Mutating a minibinder against a Characoidei CARD domain

The binder covered a mostly helical patch on a CARD domain-containing protein from Characoidei: a strip of hydrophobic side chains bordered by acidic residues, with a short loop at one end. All structures and binding effects here came from computation, and experiments would be needed to confirm them.

Target: LSADELSKVRLELIARVSEAVLKDVIDGLRSSNPPVLTGREANQILQANQVQEDRVGQLVDMVYNKGDVASVLMISILEQKDKHLTEKLDPEVKMNFKLQNNIFPC

Starting binder, 67 residues: SVEREVERLIREARRLIEEVARRVDHAILVRYLEKVVRNYGRMPPSPRVRRMLEKLIRILREILAMA

Backbone model:
């Protein structure tokens, strides 16, 4: 559900997530309950990559590999922080991209 | 029937979301989960909708187990 959907939107997140939104999402994932990222993991994302797109890609990959709960938490934070992202990546569309694009084909 | 099963899964998902709201104190997550359930409830029932609701319920139970 959520990990699969996050993978499907990876390229769009890389293109749209600003530096400010990236930092807000990381902060939210460090302070979440249940927690998703440690301080060490957050620093790794920000310090190991000098290119913003690589930072977003690493965040997405790390959250995806942590599983469905982590992925749902990330998507919920993204929805709150970026209204334009939310408009284009409706949670239903992000999770079920094929269904939205095909307008309930049957 | 798939329709009856989807209705049952929606009721269970809503119950679990209420429990998450009480135990986890995470308003952003709860709002998002409520939106997801609402969206699936508006879709025609199908085996795919059933599978997605079953996955959502597993995620909700995992969240509660961590709480």
């Amino acid at each position: 559900l959520s990990a699969d959907e996050l993978s499907k939107v990876r390229l769009e997140l890389i293109a749209r997530v600003s530096e400010a939104v990236l930092k807000d999402v990381i902060d939210g994932l460090r302070s979440s309950n249940p927690p998703v990222l440690t301080g060490r993991e957050a620093n790794q994302i920000l310090q190991a990559n000098q290119v913003q797109e690589d930072r977003v890609g690493q965040l997405v990959d790390m959250v995806y590999n942590k599983g469905d709960v982590a992925s749902v938490l990330m998507i919920s934070i993204l929805e709150q922080k970026d209204k334009h992202l939310t408009e284009k990546l409706d949670p239903e569309v992000k999770m079920n991209f094929k269904l939205q694009n095909n307008i309930f084909p049957c | 029937s798939v329709e009856r099963e989807v209705e049952r899964l929606i009721r269970e998902a809503r119950r679990l979301i209420e429990e998450v709201a009480r135990r986890v104190d995470h308003a952003i997550l709860v709002r998002y989960l409520e939106k997801v359930v609402r969206n699936y409830g508006r879709m025609p029932p199908s085996p795919r909708v059933r599978r997605m609701l079953e996955k959502l319920i597993r995620i909700l139970r995992e969240i509660l187990a961590m709480a």

In the starting model, binder helix 2 laid I28 against target S76 and Q80, L29 against L73, and Y32 across V72, I75, S76 and E79, while its K35 formed a salt bridge with E79. From helix 3, I59 met target D68 and V72, E62 and I63 met V69, and M66 reached P34. In the binder loop before helix 2, V24 touched target N33 and H26 touched L73. Each mutant was compared with the reference, meaning the best design up to that point.

The first mutant, V24→T with L56→F, scored level with the starting design and was set aside. In the binder loop, threonine only grazed target N33, where valine had rested against it. On helix 3, phenylalanine reached target L1, whereas leucine had had no lasting partner. The small loss and gain may have cancelled, or neither may have mattered.

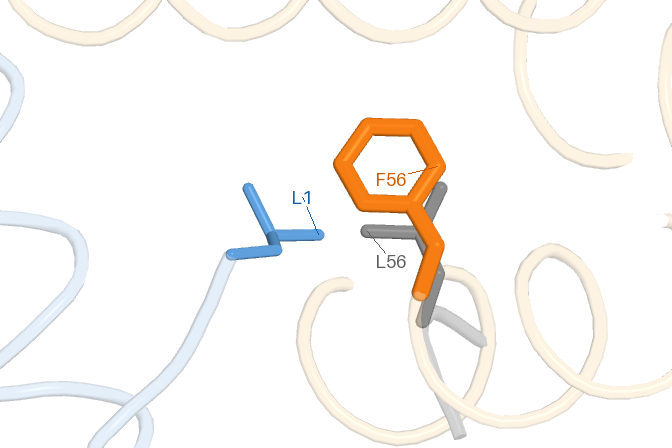
L56→F beside target L1, with the old side chain in gray, the new one in orange and the target's residues in blue. Only one of the repeated predictions is pictured each time, with dashes for its possible hydrogen bonds; some don't hold up in repeat predictions, and the text doesn't count them.

With E3→R and I10→L, predicted affinity was higher, and this became the reference. Both positions lay on binder helix 1 and had no stable contact with the target before or after, so contacts did not explain the gain. A more positive charge might suit the acidic patch, and leucine generally favors a helix more than isoleucine, but the two effects could not be separated.

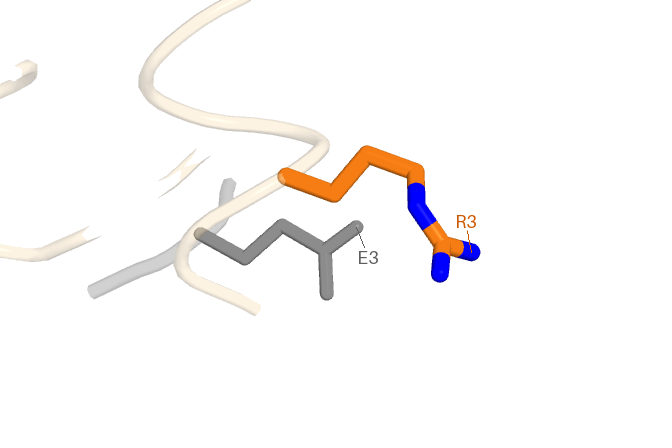
E3→R, with no target residue near enough to be drawn.

A27→P with N39→E sent computed binding up, and both were carried forward. Neither of these helix 2 positions held a steady contact with the target in either form. Proline is often comfortable at the start of a helix, and glutamate suits a helix better than asparagine, so the benefit may have lain in the binder's own shape. Which mutation mattered stayed open.

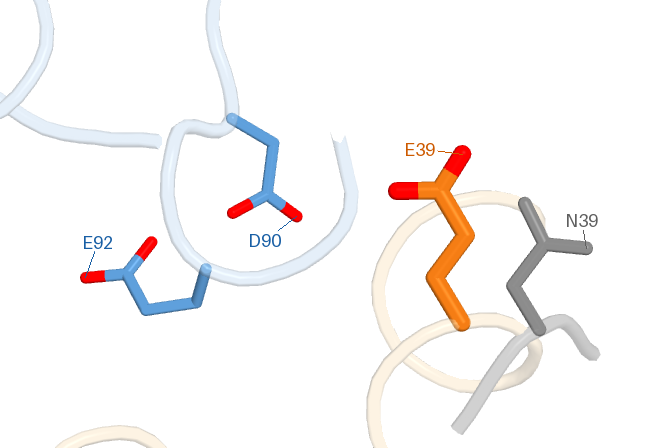
N39→E with target D90 and E92.

Y32→W with K35→E scored far below the reference, and the binder could no longer be placed reliably on the target. Tyrosine had spanned target V72, I75, S76 and E79, and the larger tryptophan may not have fitted there. Glutamate at 35 also replaced the salt bridge partner of E79 with a like charge. Either change could have been enough.

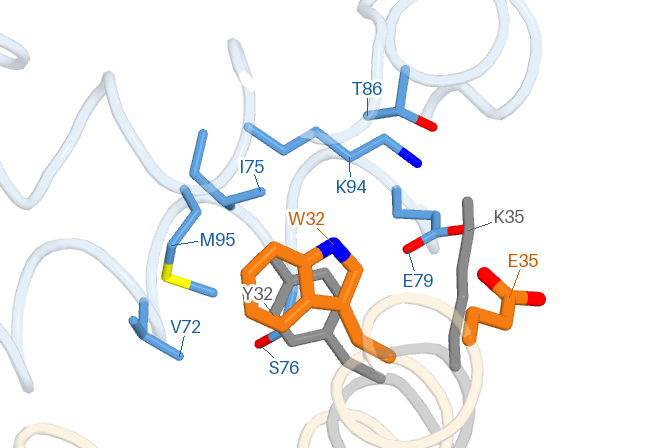
Y32→W and K35→E with target residues including V72, I75, S76 and E79.

I59→V left predicted affinity essentially unchanged, and isoleucine stayed. The shorter side chain on helix 3 kept its contact with target D68 but exchanged V72 for M95. This position apparently had some latitude, at least between two similar branched hydrophobic residues.

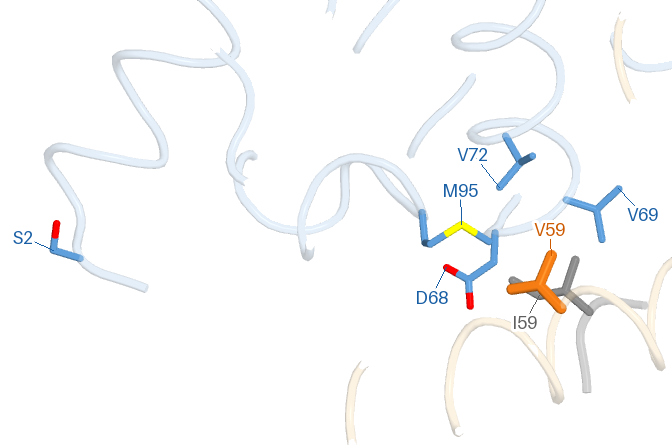
I59→V with target residues including D68, V72 and M95.

Computed binding went down sharply with M66→A. Near the end of helix 3, methionine had lain against target P34 and V69, and alanine reached neither. Binder K35 also lost its close packing with E79. As a single mutation, this suggested that the long, flexible, nonpolar side chain helped secure that end of the interface.

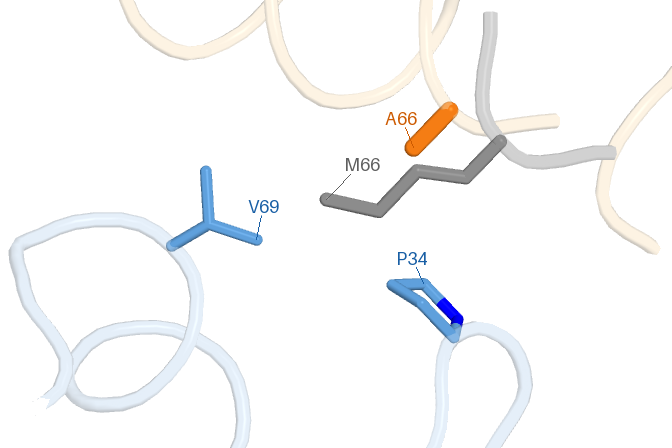
M66→A with target P34 and V69.

For L33→G with M52→W, predicted affinity was much lower, and the model settled on no dependable binding mode. Binder L33 had only brushed target V72, but glycine in the middle of helix 2 could have loosened the helix and its packing within the binder. M52 on helix 3 had contacted target E92, where tryptophan may have been too bulky. The pair did not reveal which was responsible.

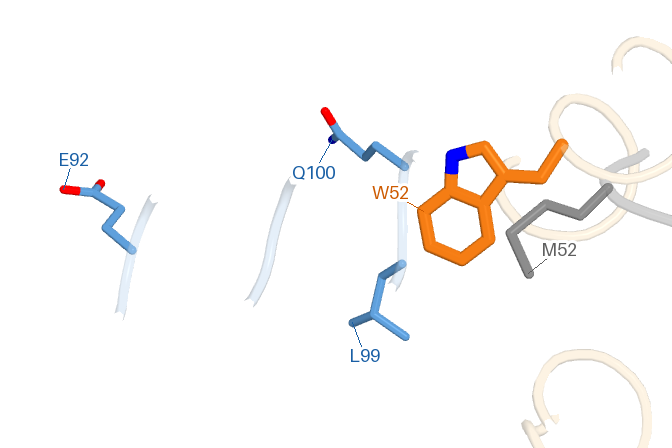
M52→W with target E92, L99 and Q100.

The mutant carrying E62→Y and M66→R scored well below the reference and lacked a trustworthy docked structure. Both original helix 3 residues had touched target V69, and M66 had also covered P34. A charged arginine seemed a poor match for those nonpolar partners, consistent with the alanine result, though the tyrosine could have contributed as well.

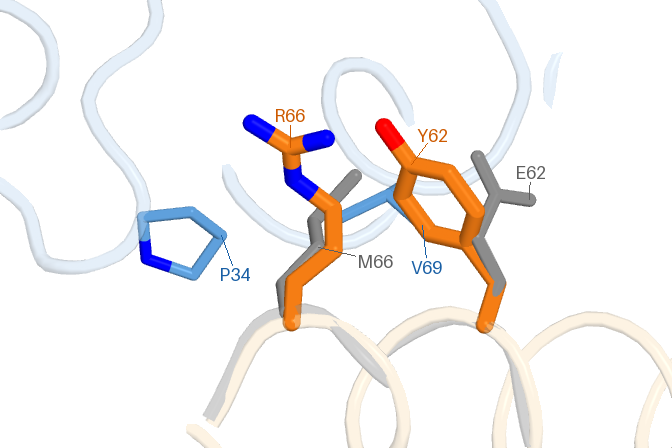
E62→Y and M66→R with target P34 and V69, the mutant laid onto the earlier design's pose.

L29→E with L56→F brought computed binding down steeply, leaving the binder's placement uncertain. L29 on helix 2 had sat against target L73, and putting a carboxylate against a leucine is usually costly. F56, at a position with no regular target contact in the reference, had been tolerated in the first mutant. That cast suspicion on the glutamate without isolating it.

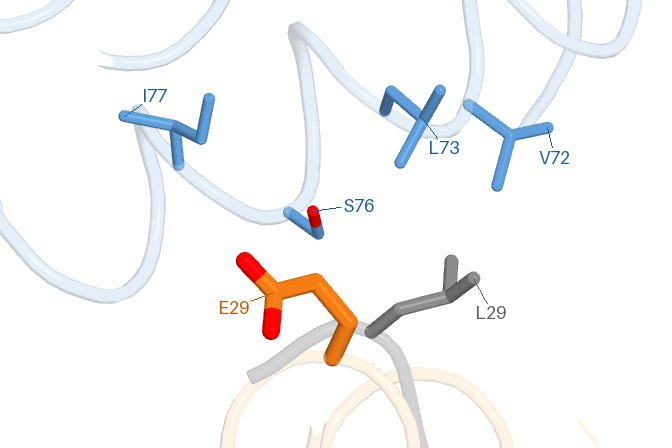
L29→E with target V72, L73, S76 and I77, the mutant laid onto the earlier design's pose.

H26→N scored far above the reference and replaced it. Histidine in the binder loop had leaned on target L73, whereas asparagine formed a hydrogen bond to the backbone of target N33. Binder V24 also regained the contact with N33 seen in the starting model. The compact amide probably fastened the two loops together, which seemed to be worth more than the lost contact with L73.

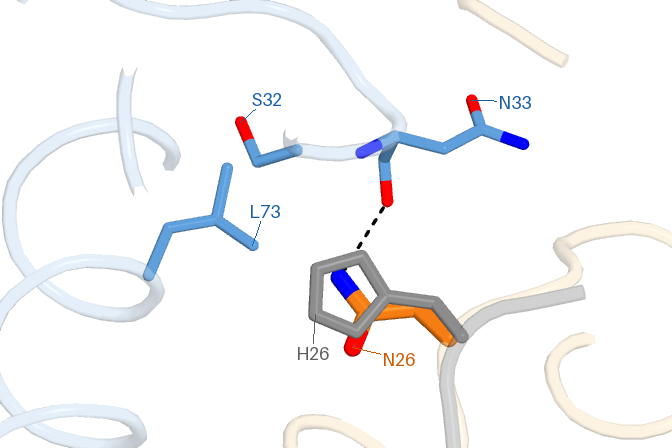
H26→N with target S32, N33 and L73.

Predicted affinity was far lower for L29→Q with E34→Q. Glutamine at 29 still touched target L73, and position 34 on helix 2 had no steady partner either way, but the binder shifted. Its L33 gained target V72 and M95 and its E39 gained P91, while both the V24 contact and the N26 hydrogen bond with N33 disappeared. The new contacts apparently did not make up for releasing that loop, although the shift could not be assigned to one mutation.

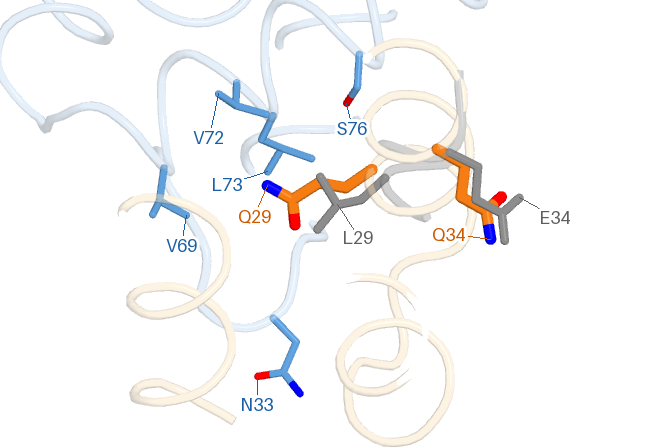
L29→Q and E34→Q with target N33, V69, V72, L73 and S76.

M43→I made no appreciable difference to computed binding and was not kept. The binder's position moved, but neither side chain, in the loop between helices 2 and 3, made a lasting contact with the target.

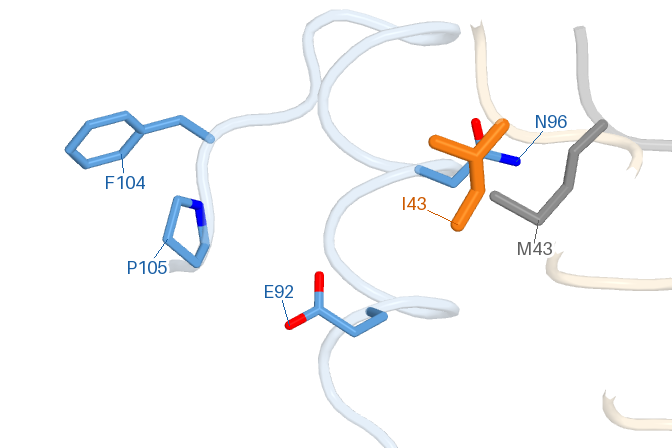
M43→I with target E92, N96, F104 and P105.

E62→V on its own scored far below the reference, with no reliable complex modelled. Glutamate on helix 3 had lain against target V69, so a hydrophobic replacement might have looked reasonable. That contact alone did not explain the loss. The glutamate's reach, its charge or its role within the binder may have mattered.

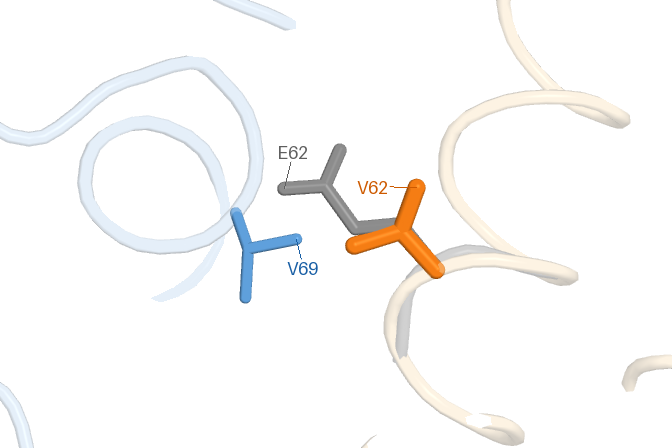
E62→V with target V69, the mutant laid onto the earlier design's pose.

With K35→Q and E62→A, computed binding went down a long way, and the docking was again uncertain. Neutral glutamine could not reproduce the salt bridge from binder K35 to target E79, and alanine had much less to offer V69 than glutamate did. Since E62 had already proved sensitive alone, this mutant could not establish how much the lysine was worth.

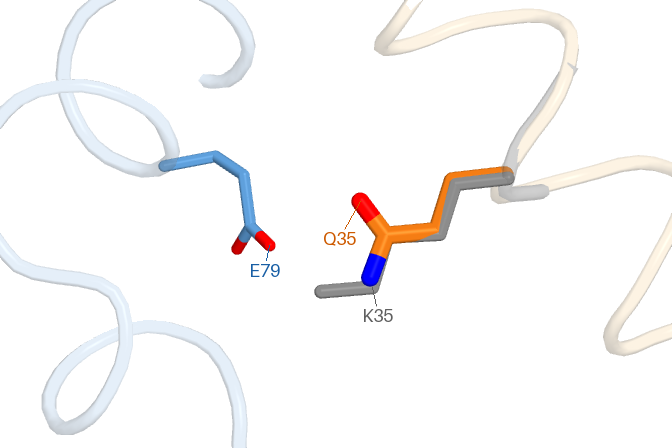
K35→Q with target E79, the mutant laid onto the earlier design's pose.

D25→E with I63→M scored on a par with the reference, which stayed in place. Either acid at binder loop position 25 only skimmed target N33. Methionine on helix 3 kept the contact with target V69 and added V72, while binder Y40 picked up M95. The extra contacts brought no evident predicted benefit.

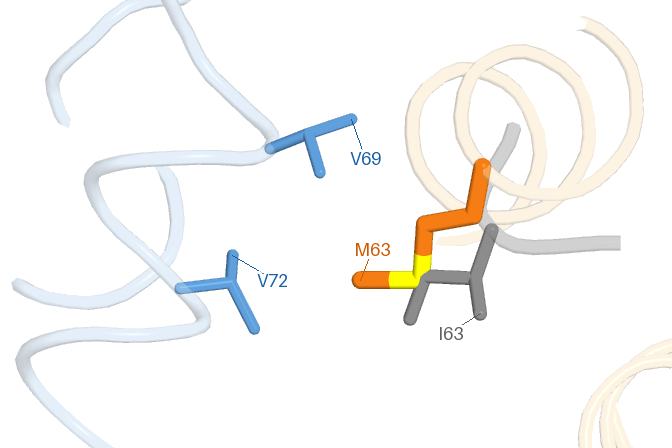
I63→M with target V69 and V72.

Predicted affinity held steady with M43→L and L56→F, and neither was adopted. Loop position 43 again had no consistent partner. Phenylalanine at 56 made a contact that leucine lacked, this time with target M95 rather than L1, which suggested that the ring had no strongly preferred site.

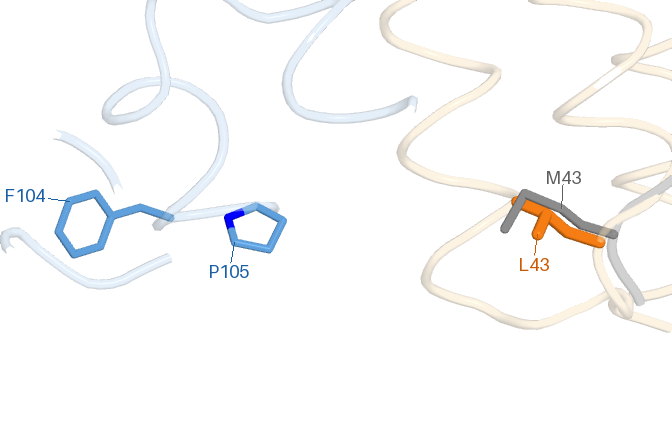
M43→L with target F104 and P105.

L29→Y with E39→N, the latter restoring the starting residue, scored far below the reference. Tyrosine kept target L73, added P34 and V72, and hydrogen bonded to the backbone of V69. However, the binder shifted, and its I59 moved from V72 to V69. Asparagine at 39 also lost the faint contacts that glutamate by then made with target P91 and K94. The large ring may have displaced the helices, but the reversion could have shared the blame.

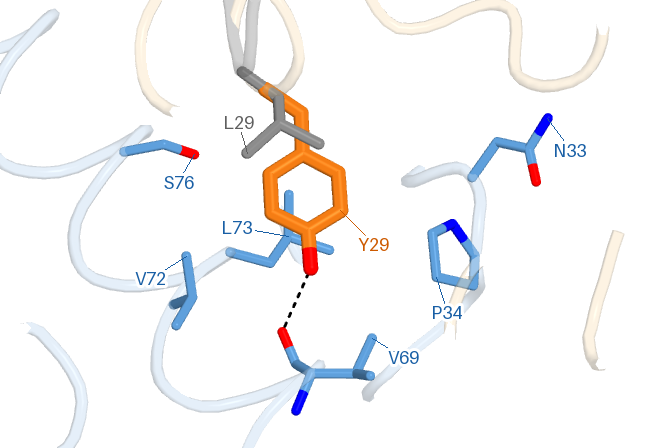
L29→Y with target N33, P34, V69, V72, L73 and S76.

The best design overall was therefore the H26→N mutant, which also carried E3→R, I10→L, A27→P and N39→E. Its predicted affinity was far higher than that of the start, and its interface was modelled with confidence, including a salt bridge from binder R48 to target E92.

Final binder: SVRREVERLLREARRLIEEVARRVDNPILVRYLEKVVREYGRMPPSPRVRRMLEKLIRILREILAMA

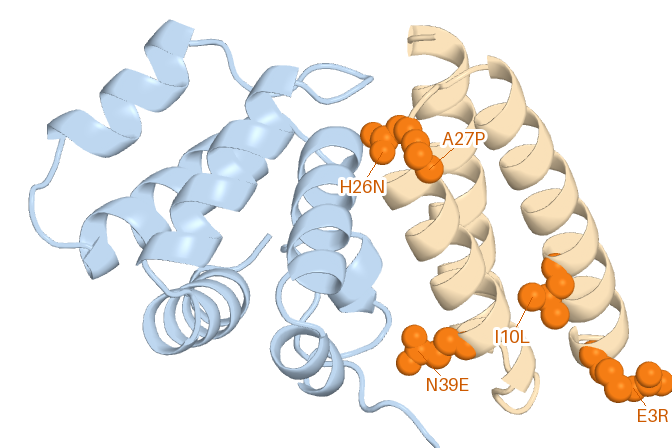
The whole final complex, with the target in pale blue, the binder in pale orange and the side chains that differ from the start as orange spheres.

For this target, the predictions favored nonpolar cover over V69, V72 and L73, with a small polar residue tying down the neighboring loop. Single mutations gave the clearest support to three binder residues: N26 for the hydrogen bond to the backbone of target N33, a long hydrophobic M66 over P34 and V69, and E62 beside V69. The predictions also favored keeping leucine at 29 against target L73, tyrosine at 32 across V72 to E79, and lysine at 35 opposite E79, although those positions were only changed in pairs.

Binder positions 59 and 63 accepted the similar hydrophobic residues tried, and 43 appeared permissive. The changes to avoid, on these predictions, were shortening or charging M66, replacing E62, putting polar or bulky residues at 29, and the combinations that removed the lysine at 35 or put glycine into helix 2. Added contacts alone did not raise computed binding, and the mutants that gained them while moving L29 off its leucine chemistry and shifting the binder scored far below the reference.